# Designing an antibody Fv against a LysR family regulator

An arginine is a complicated thing to bind. Its tip is positively charged and donates hydrogen bonds, while its stalk is a short stretch of hydrocarbon. The site considered here, a mostly helical surface on a LysR family transcriptional regulator from Pseudomonadota, mixes several arginines with nonpolar side chains. An antibody Fv has to accommodate both without burying charges that lack partners.

The target sequence: MTLTELRYIVAVAQERHFGRAARRCFVSQPTLSIAIKKLEEELAVSLFDRSSNDIITTEAGERIVAQARKVLKEAELIRHLANEEQNELEGAFKLGLILRLRHTCCRN

The starting Fv: VH: QVQLVQSGAEVKKPGASVKVSCKASGYDPDIPDIHWVRQAPGQRPEWMGWIDLILFKDKYSQKFQDRVNLTRDTSASTVFMELINLRFEDTAIYYCIREKDDFPWGQGTLVTVSS VL: EIVLTQSPLSLPVTLGQPASISCRSSQDLVDFDGDIYLNWFQQRPGQSPRRLIYKASERDSGVPDRFSGSGSGTDFTLRISRVEAEDIGVYYCMQDYQWPLTFGQGTRLEIK

A model of the two together, with the target as the first chain:
Amino acid sequence: MTLTELRYIVAVAQERHFGRAARRCFVSQPTLSIAIKKLEEELAVSLFDRSSNDIITTEAGERIVAQARKVLKEAELIRHLANEEQNELEGAFKLGLILRLRHTCCRN
Amino acid sequence: QVQLVQSGAEVKKPGASVKVSCKASGYDPDIPDIHWVRQAPGQRPEWMGWIDLILFKDKYSQKFQDRVNLTRDTSASTVFMELINLRFEDTAIYYCIREKDDFPWGQGTLVTVSS
Amino acid sequence: EIVLTQSPLSLPVTLGQPASISCRSSQDLVDFDGDIYLNWFQQRPGQSPRRLIYKASERDSGVPDRFSGSGSGTDFTLRISRVEAEDIGVYYCMQDYQWPLTFGQGTRLEIK
């Protein structure tokens, strides 16, 4: 189970359309469909009812998608915490670099 | 039905930056995915980028990726488009768009770049 | 990216007469489910664009039935059965099959 697979099921639940969900996830529709089927097999549950015209999230799918949204939010918090640490380090580094640039020019 | 309300018109000098807000409202507003386009005078609309507030993903036009930053305020259902290092050719009306239902456009924000 | 080519770019018409606008896509706009990702927008002077037609042929709510869309594959047409004064403006085709979203050049509809 991956964060990418969780993004796929959240996107399908929101769009109610595999093609639009695939576009939002920057993948082809077959890639998205195969990945979701693999996740359903891993979880031993059907997340979506694939009737011909409308995609319907199953009762189990609704609960799992709700949990997937929470996981994605917590994963995003990890990125934010890392960025806060990097911004603190960058601030100190930028100040030191500015003082050194008074005498030399060195930047990548 | 979702309505998109943008911040007011701005006049900027070359080299400055501008930040345009877009707020979604309505009976049951979801946290939106929002596209940004601009329309220079007499020109077709030109796509700048997209941000998704649920998947935490974004995508930028290759033309704008070095000068545009899309951000969000999840607590207020508000998205921001920042364009830096403004040039005269950046004079345009900037629109936020939601790709859902009747494909609503914001009212537009005129950004004028003049010296 | 997908290029949309409109013709004509300028369309003077007489009130009450039909008008027809063509849009050609550089590639097919149909997904696995048979949905067509071609839209028509109307932009009246000084206003935001308003969608008239989606899925090549479906009218949005509140759009007068004198507007119709047709086409498949790469060739699409917007028709106005009887042009009214309020129809003055620029008409764009737009594809949302893939990103970037792209627009045709626009067709300026004017009354003779």

The structures here are models, and every verdict on binding comes from calculation, not experiment. Numbering runs sequentially along each chain instead of following an antibody scheme. Antibody residues are marked VH or VL, and unmarked residues belong to the target. Each mutant is built on, and compared with, the best design so far: the incumbent.

At the outset, VH Trp50 and VH Asp52 engage Arg24, while VH Leu55 lies against Arg7, Val10 and Arg24. The light chain reaches His17, Arg23 and Phe26, among others.

1. We begin in CDR-H2, with tyrosine in place of VH Phe56 and leucine in place of VH Lys57. The phenylalanine rests on Lys73 and Glu76, the lysine on Phe26. Computed binding goes up sharply, and this mutant becomes the incumbent. The tyrosine adds Leu72 to the old contacts, and the leucine settles against Arg7, Cys25 and Phe26. VH Asp33 and VH Glu99 also gain salt bridges to Arg24. Removing a positive charge near Arg7 plausibly helps, though the two mutations share the credit.

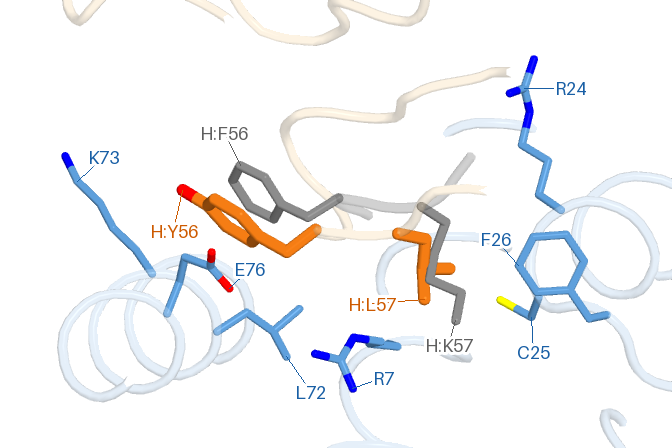
Tyrosine at VH 56 and leucine at VH 57 near Arg7, Cys25, Phe26, Leu72, Lys73 and Glu76, with old side chains gray, new ones orange and target residues blue. Throughout, dashed lines are the polar contacts of just the one model drawn; only those that persist from model to model count as bonds in the text.

2. This mutant has valine in place of VH Ile54, phenylalanine in place of VH Tyr56, alanine in place of VH Asp58 and isoleucine in place of VL Trp99. The old residues touch, respectively, Arg69; Leu72, Lys73 and Glu76; Phe26 and Arg102, faintly; and Phe26. The set is predicted to weaken binding. VH Phe56 and VL Ile99 keep their predecessors' partners, but the valine meets Gln14 instead of Arg69 and the alanine touches nothing consistently. The Fv shifts, and VH Tyr60 loses Arg102, which may account for part of the decline.

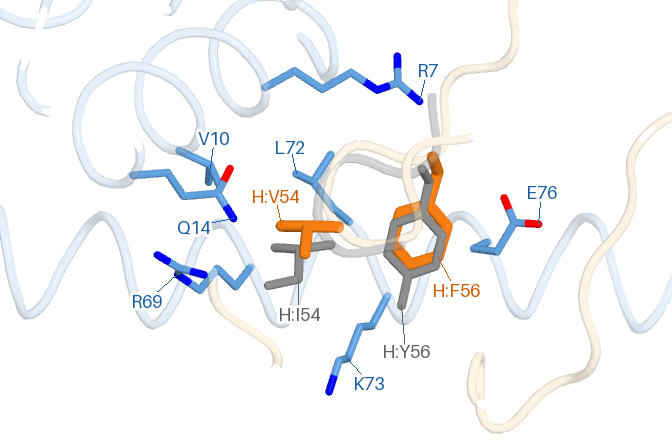
Phenylalanine at VH 56 and valine at VH 54, with Gln14, Arg69, Leu72, Lys73 and Glu76.

3. The light chain takes arginine in place of VL Asp35, which has no stable contact in the incumbent, and isoleucine in place of VL Trp99, which leans on Phe26. Computed binding goes up, and both mutations carry forward. The isoleucine still meets Phe26, so a large ring seems unnecessary there. The arginine finds no lasting partner, but nearby VL Asp31 now pairs with Arg23 and VL Asp33 with Arg20. The benefit may be indirect, through a better placement of CDR-L1's acids.

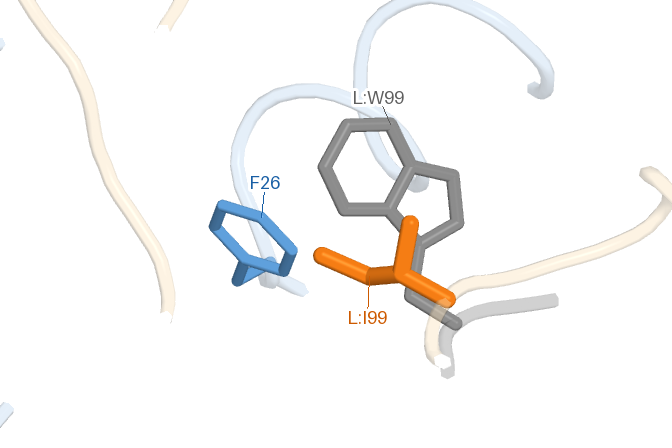
Isoleucine at VL 99 beside Phe26, with the old binder laid onto the new pose.

4. Next comes aspartate in place of VL Phe32, whose ring lies against His17 and Gly19. This single mutation is predicted to strengthen binding and joins the incumbent. The aspartate hydrogen-bonds to His17, and the flanking VL Asp31 and VL Asp33 both close in on that histidine. A small, acidic hydrogen-bond acceptor probably suits this spot, close to Arg20, better than a nonpolar ring does.

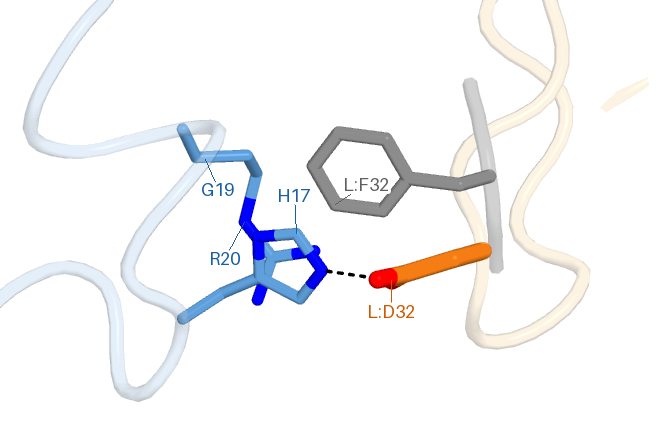
Aspartate at VL 32, with His17, Gly19 and Arg20.

5. Here we have aspartate in place of VH Pro29 and leucine in place of VL Tyr97. The proline makes no regular contact, whereas the tyrosine lies along Arg23 and hydrogen-bonds to it through both backbone and side chain. Computed binding goes down, so the incumbent stands. The leucine still touches Arg23 but makes neither bond, and the aspartate gains no partner. A looser hold on Arg23 is a possible cause, although an indirect effect of replacing the proline cannot be excluded.

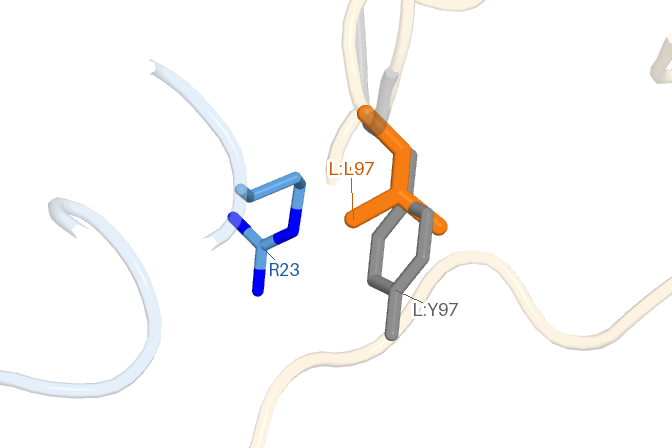
Leucine at VL 97 beside Arg23, with the old binder superimposed on the new pose.

6. Aspartate in place of VH Pro29 and leucine in place of VL Tyr97 return, now with alanine in place of VH Glu99 and leucine in place of VL Pro100. The tyrosine holds Arg23, the glutamate bridges to Arg24, and neither proline has a steady partner. Together they are predicted to strengthen binding, and all four enter the incumbent. This time VL Leu97 keeps the backbone hydrogen bond to Arg23, and VL Ile99 reaches Arg24. Only VH Ala99 and VL Leu100 distinguish this mutant from the previous one, yet neither has a stable target contact. They may help the loops settle, or the glutamate may have been surplus, since VH Asp33 and VH Asp52 also pair with Arg24.

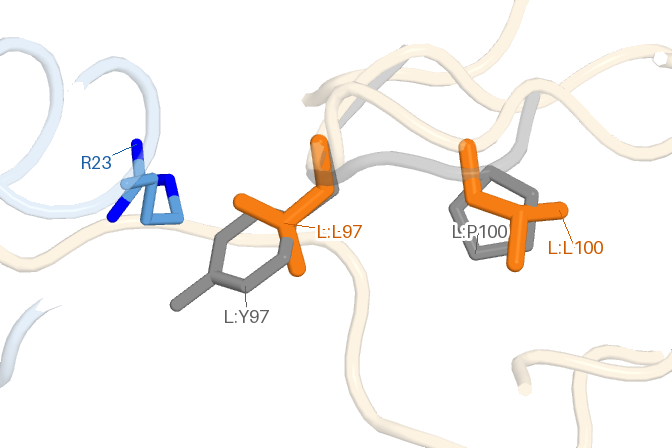
Leucines at VL 97 and VL 100, shown with Arg23 and with the old binder laid onto the new pose.

7. This mutant carries isoleucine in place of VH Tyr56, glutamine in place of VL Asp31, aspartate in place of VL Arg35 and glutamate in place of VL Gln98. The tyrosine spans Leu72, Lys73 and Glu76, and VL Asp31 bridges to Arg23. VL Arg35 sits near the similarly charged Arg20, while VL Gln98 has no fixed partner. Computed binding goes down. The isoleucine misses Lys73, VL Gln31 offers Arg23 a hydrogen bond without a countercharge, and neither new acid engages the target. VL Tyr37 also loses contacts with Arg20 and Arg23. These losses seem to outweigh a new salt bridge from VH Arg72 to Glu76.

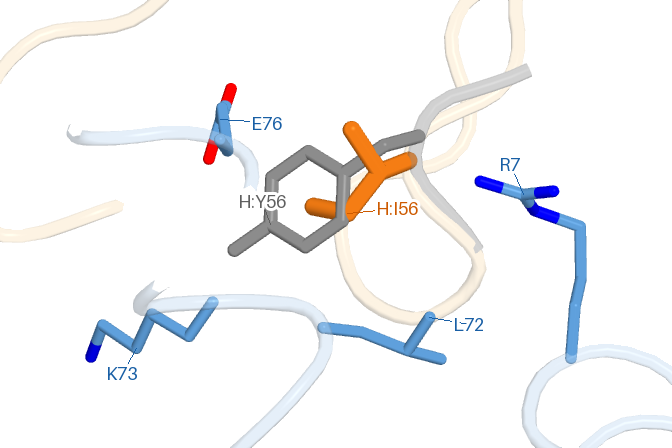
Isoleucine at VH 56, with Arg7, Leu72, Lys73 and Glu76.

8. CDR-L1 receives asparagine in place of VL Arg35, the neighbor of Arg20, and aspartate in place of VL Tyr37, which rests on Arg20 and hydrogen-bonds to both Arg20 and Arg23. The pair is predicted to weaken binding. Neither new residue holds on to the target, and the salt bridges from VL Asp31 to Arg23 and VH Asp33 to Arg24 disappear. An acid looks attractive near arginines, but aspartate probably lacks the reach to do this tyrosine's job.

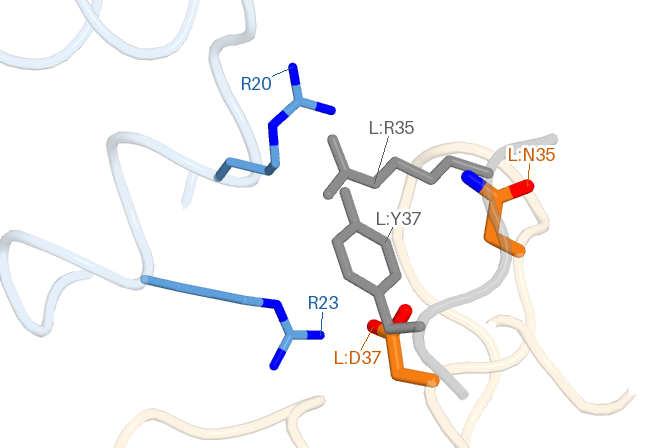
Aspartate at VL 37 and asparagine at VL 35, with Arg20 and Arg23.

9. A lone mutation puts tyrosine in place of VL Leu97, which touches Arg23 and bonds to it through the backbone. Computed binding is essentially unchanged, and the incumbent keeps its leucine. The tyrosine preserves both interactions and adds a side-chain hydrogen bond, apparently for little net return. This suggests that the leucine itself did not drive the gain in mutant 6.

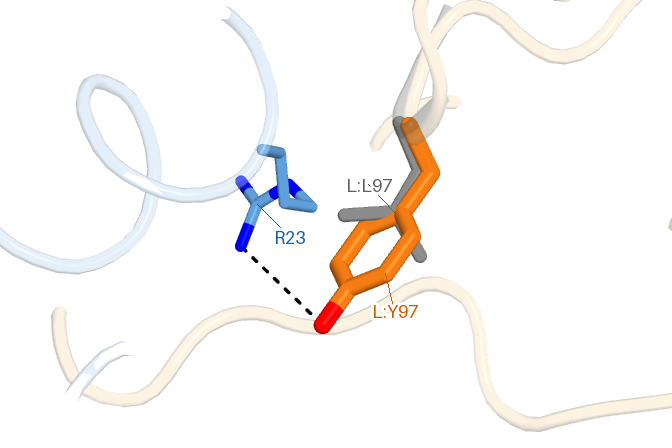
Tyrosine at VL 97 beside Arg23.

10. Back in CDR-H2, the mutations are lysine in place of VH Tyr56, which covers Leu72, Lys73 and Glu76, and aspartate in place of VH Leu57, which meets Arg7 and Cys25. Computed binding goes down steeply. The model no longer places the Fv reliably, so no new contacts can be trusted. On paper the new charges complement Glu76 and Arg7, but the likelier reading is that this patch needs the nonpolar surface they replace.

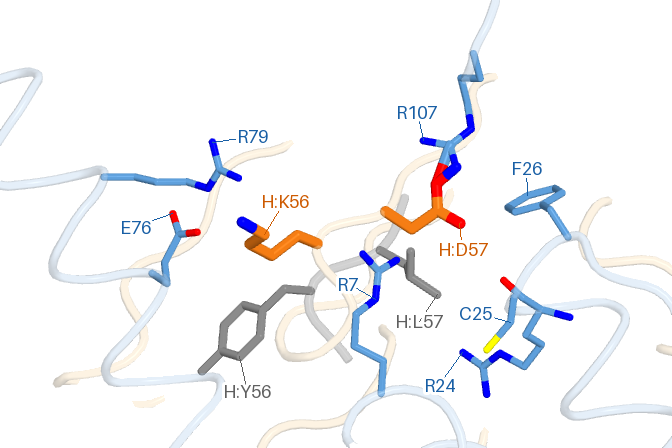
Lysine at VH 56 and aspartate at VH 57, drawn with target residues including Arg7, Arg24, Cys25, Phe26 and Glu76.

11. Now we have lysine in place of VH Asp58, leucine in place of VL Asp32, aspartate in place of VL Arg35 and arginine in place of VL Tyr37. The old residues respectively graze Phe26 and Arg102, bond to His17, sit near Arg20, and hold Arg20 and Arg23. The combination is predicted to weaken binding greatly. The leucine lies against His17, Gly19 and Arg20 without the hydrogen bond, and the other three find no stable partner. The Fv moves, and VH Tyr60, VH Gln65 and VH Val68 lose contacts with Arg102. Bringing positive charges toward arginines is a plausible cause, though none of the mutations is isolated.

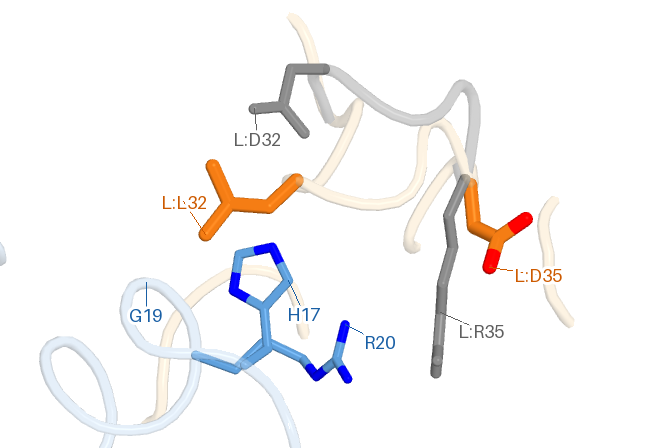
Leucine at VL 32 and aspartate at VL 35 with His17, Gly19 and Arg20, the old binder overlaid on the new pose.

12. This mutant has threonine in place of VH Asp52 and tyrosine in place of VL Asp31, residues that form salt bridges with Arg24 and Arg23 respectively. Computed binding goes down by a wide margin. The threonine only brushes Arg24. The tyrosine spreads over Gly19, Arg20 and Arg23 and bonds to the Gly19 backbone, but VL Tyr37 loses its hydrogen bond to Arg23. Extra contact area appears to be poor compensation for the missing charge pairs.

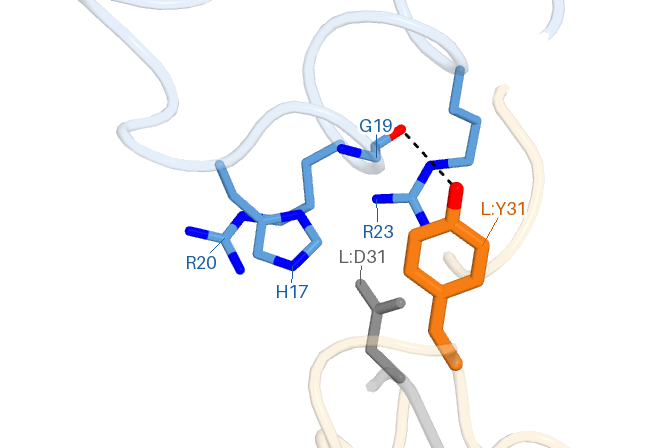
Tyrosine at VL 31, with His17, Gly19, Arg20 and Arg23.

13. Two acids become amides: asparagine in place of VH Asp58, which skims Phe26 and Arg102, and asparagine in place of VL Asp31, the partner of Arg23. The change is predicted to weaken binding. VH Asn58 makes no lasting contact, VL Asn31 scarcely reaches Arg20 and Arg23, and VL Tyr37 again loses contacts with both. Because asparagine is nearly the same shape as aspartate, the result points to charge at one or both positions.

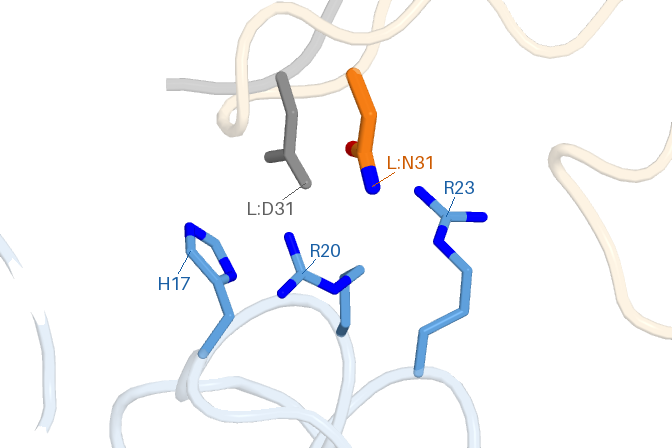
Asparagine at VL 31, with His17, Arg20 and Arg23.

14. The mutations here are glutamate in place of VH Leu57, which lies against Arg7 and Cys25, and phenylalanine in place of VL Leu97, which holds Arg23. Computed binding goes down. The phenylalanine keeps the leucine's interactions. The glutamate forms a salt bridge with Arg7 but gives up Cys25, and VH Leu55 slips off Ala11. Since VL 97 tolerates tyrosine, the glutamate is the likelier cause: its salt bridge may not repay the lost packing and the cost of pulling a charge out of water.

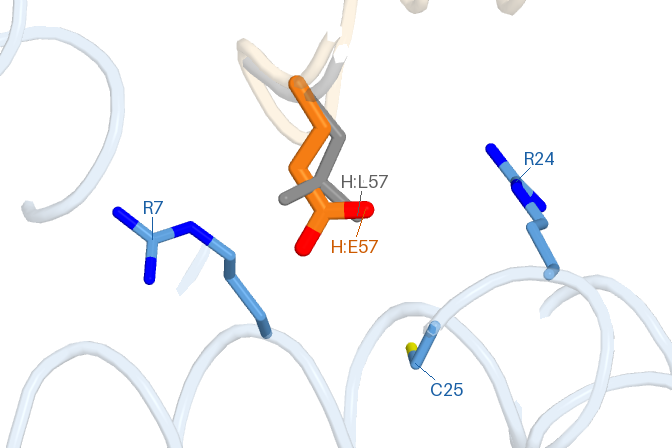
Glutamate at VH 57, with Arg7, Arg24 and Cys25.

15. This mutant brings phenylalanine in place of VH Ile54, which touches Gln14 and Arg69, and tryptophan in place of VH Tyr56, which touches Leu72, Lys73 and Glu76. The larger side chains are predicted to weaken binding. Both keep the same partners, but VH Leu57 loses Cys25, and VH Tyr60 and VH Gln65 lose contacts with Arg102. The added bulk may prop the heavy chain away from its other footholds.

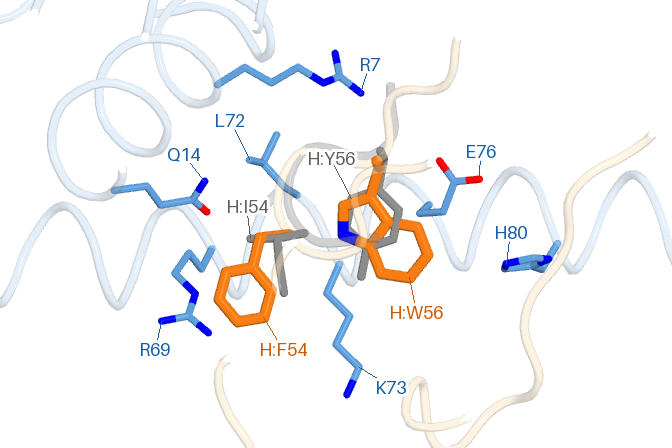
Tryptophan at VH 56 and phenylalanine at VH 54, with Gln14, Arg69, Leu72, Lys73 and Glu76.

The best design overall is mutant 6, which also inherits the mutations of mutants 1, 3 and 4. Its modelled interface is confident, and its computed binding is far above that of the starting Fv.

The final sequence: VH: QVQLVQSGAEVKKPGASVKVSCKASGYDDDIPDIHWVRQAPGQRPEWMGWIDLILYLDKYSQKFQDRVNLTRDTSASTVFMELINLRFEDTAIYYCIRAKDDFPWGQGTLVTVSS VL: EIVLTQSPLSLPVTLGQPASISCRSSQDLVDDDGRIYLNWFQQRPGQSPRRLIYKASERDSGVPDRFSGSGSGTDFTLRISRVEAEDIGVYYCMQDLQILLTFGQGTRLEIK

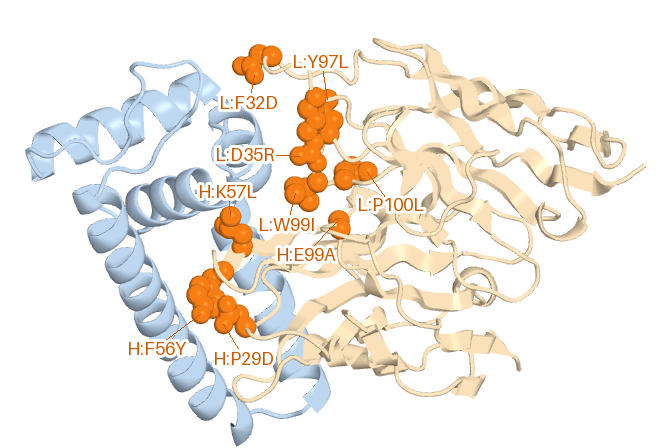
The final complex, with the target pale blue, the binder pale orange and side chains that differ from the start shown as orange spheres.

What does this target want? On its basic side, the predictions favor acids that reach specific partners: VH Asp33 and VH Asp52 for Arg24, VL Asp31 for Arg23, VL Asp33 for Arg20 and VL Asp32 for His17. Only the last has a gain shown by a single mutation. VL Tyr37 supplies both packing and hydrogen bonds to Arg20 and Arg23. VL 97 accepts leucine or tyrosine, with its backbone bonded to Arg23.

Elsewhere the predictions favor uncharged packing of the right size. VH Trp50 and VL Ile99 cover Arg24 and Phe26. VH Ile54, VH Leu55, VH Tyr56 and VH Leu57 fit against the helices bearing Arg7 and Leu72, while the framework around VH Tyr60 holds Arg102.

The models argue against charges at VH 56 and VH 57, extra bulk at VH 54 and VH 56, neutralizing the paired aspartates, and replacing VL Tyr37 with a charged residue. Most of that evidence comes from combined mutations, but the pattern is consistent: acids are favored where they meet an arginine's tip without displacing good packing.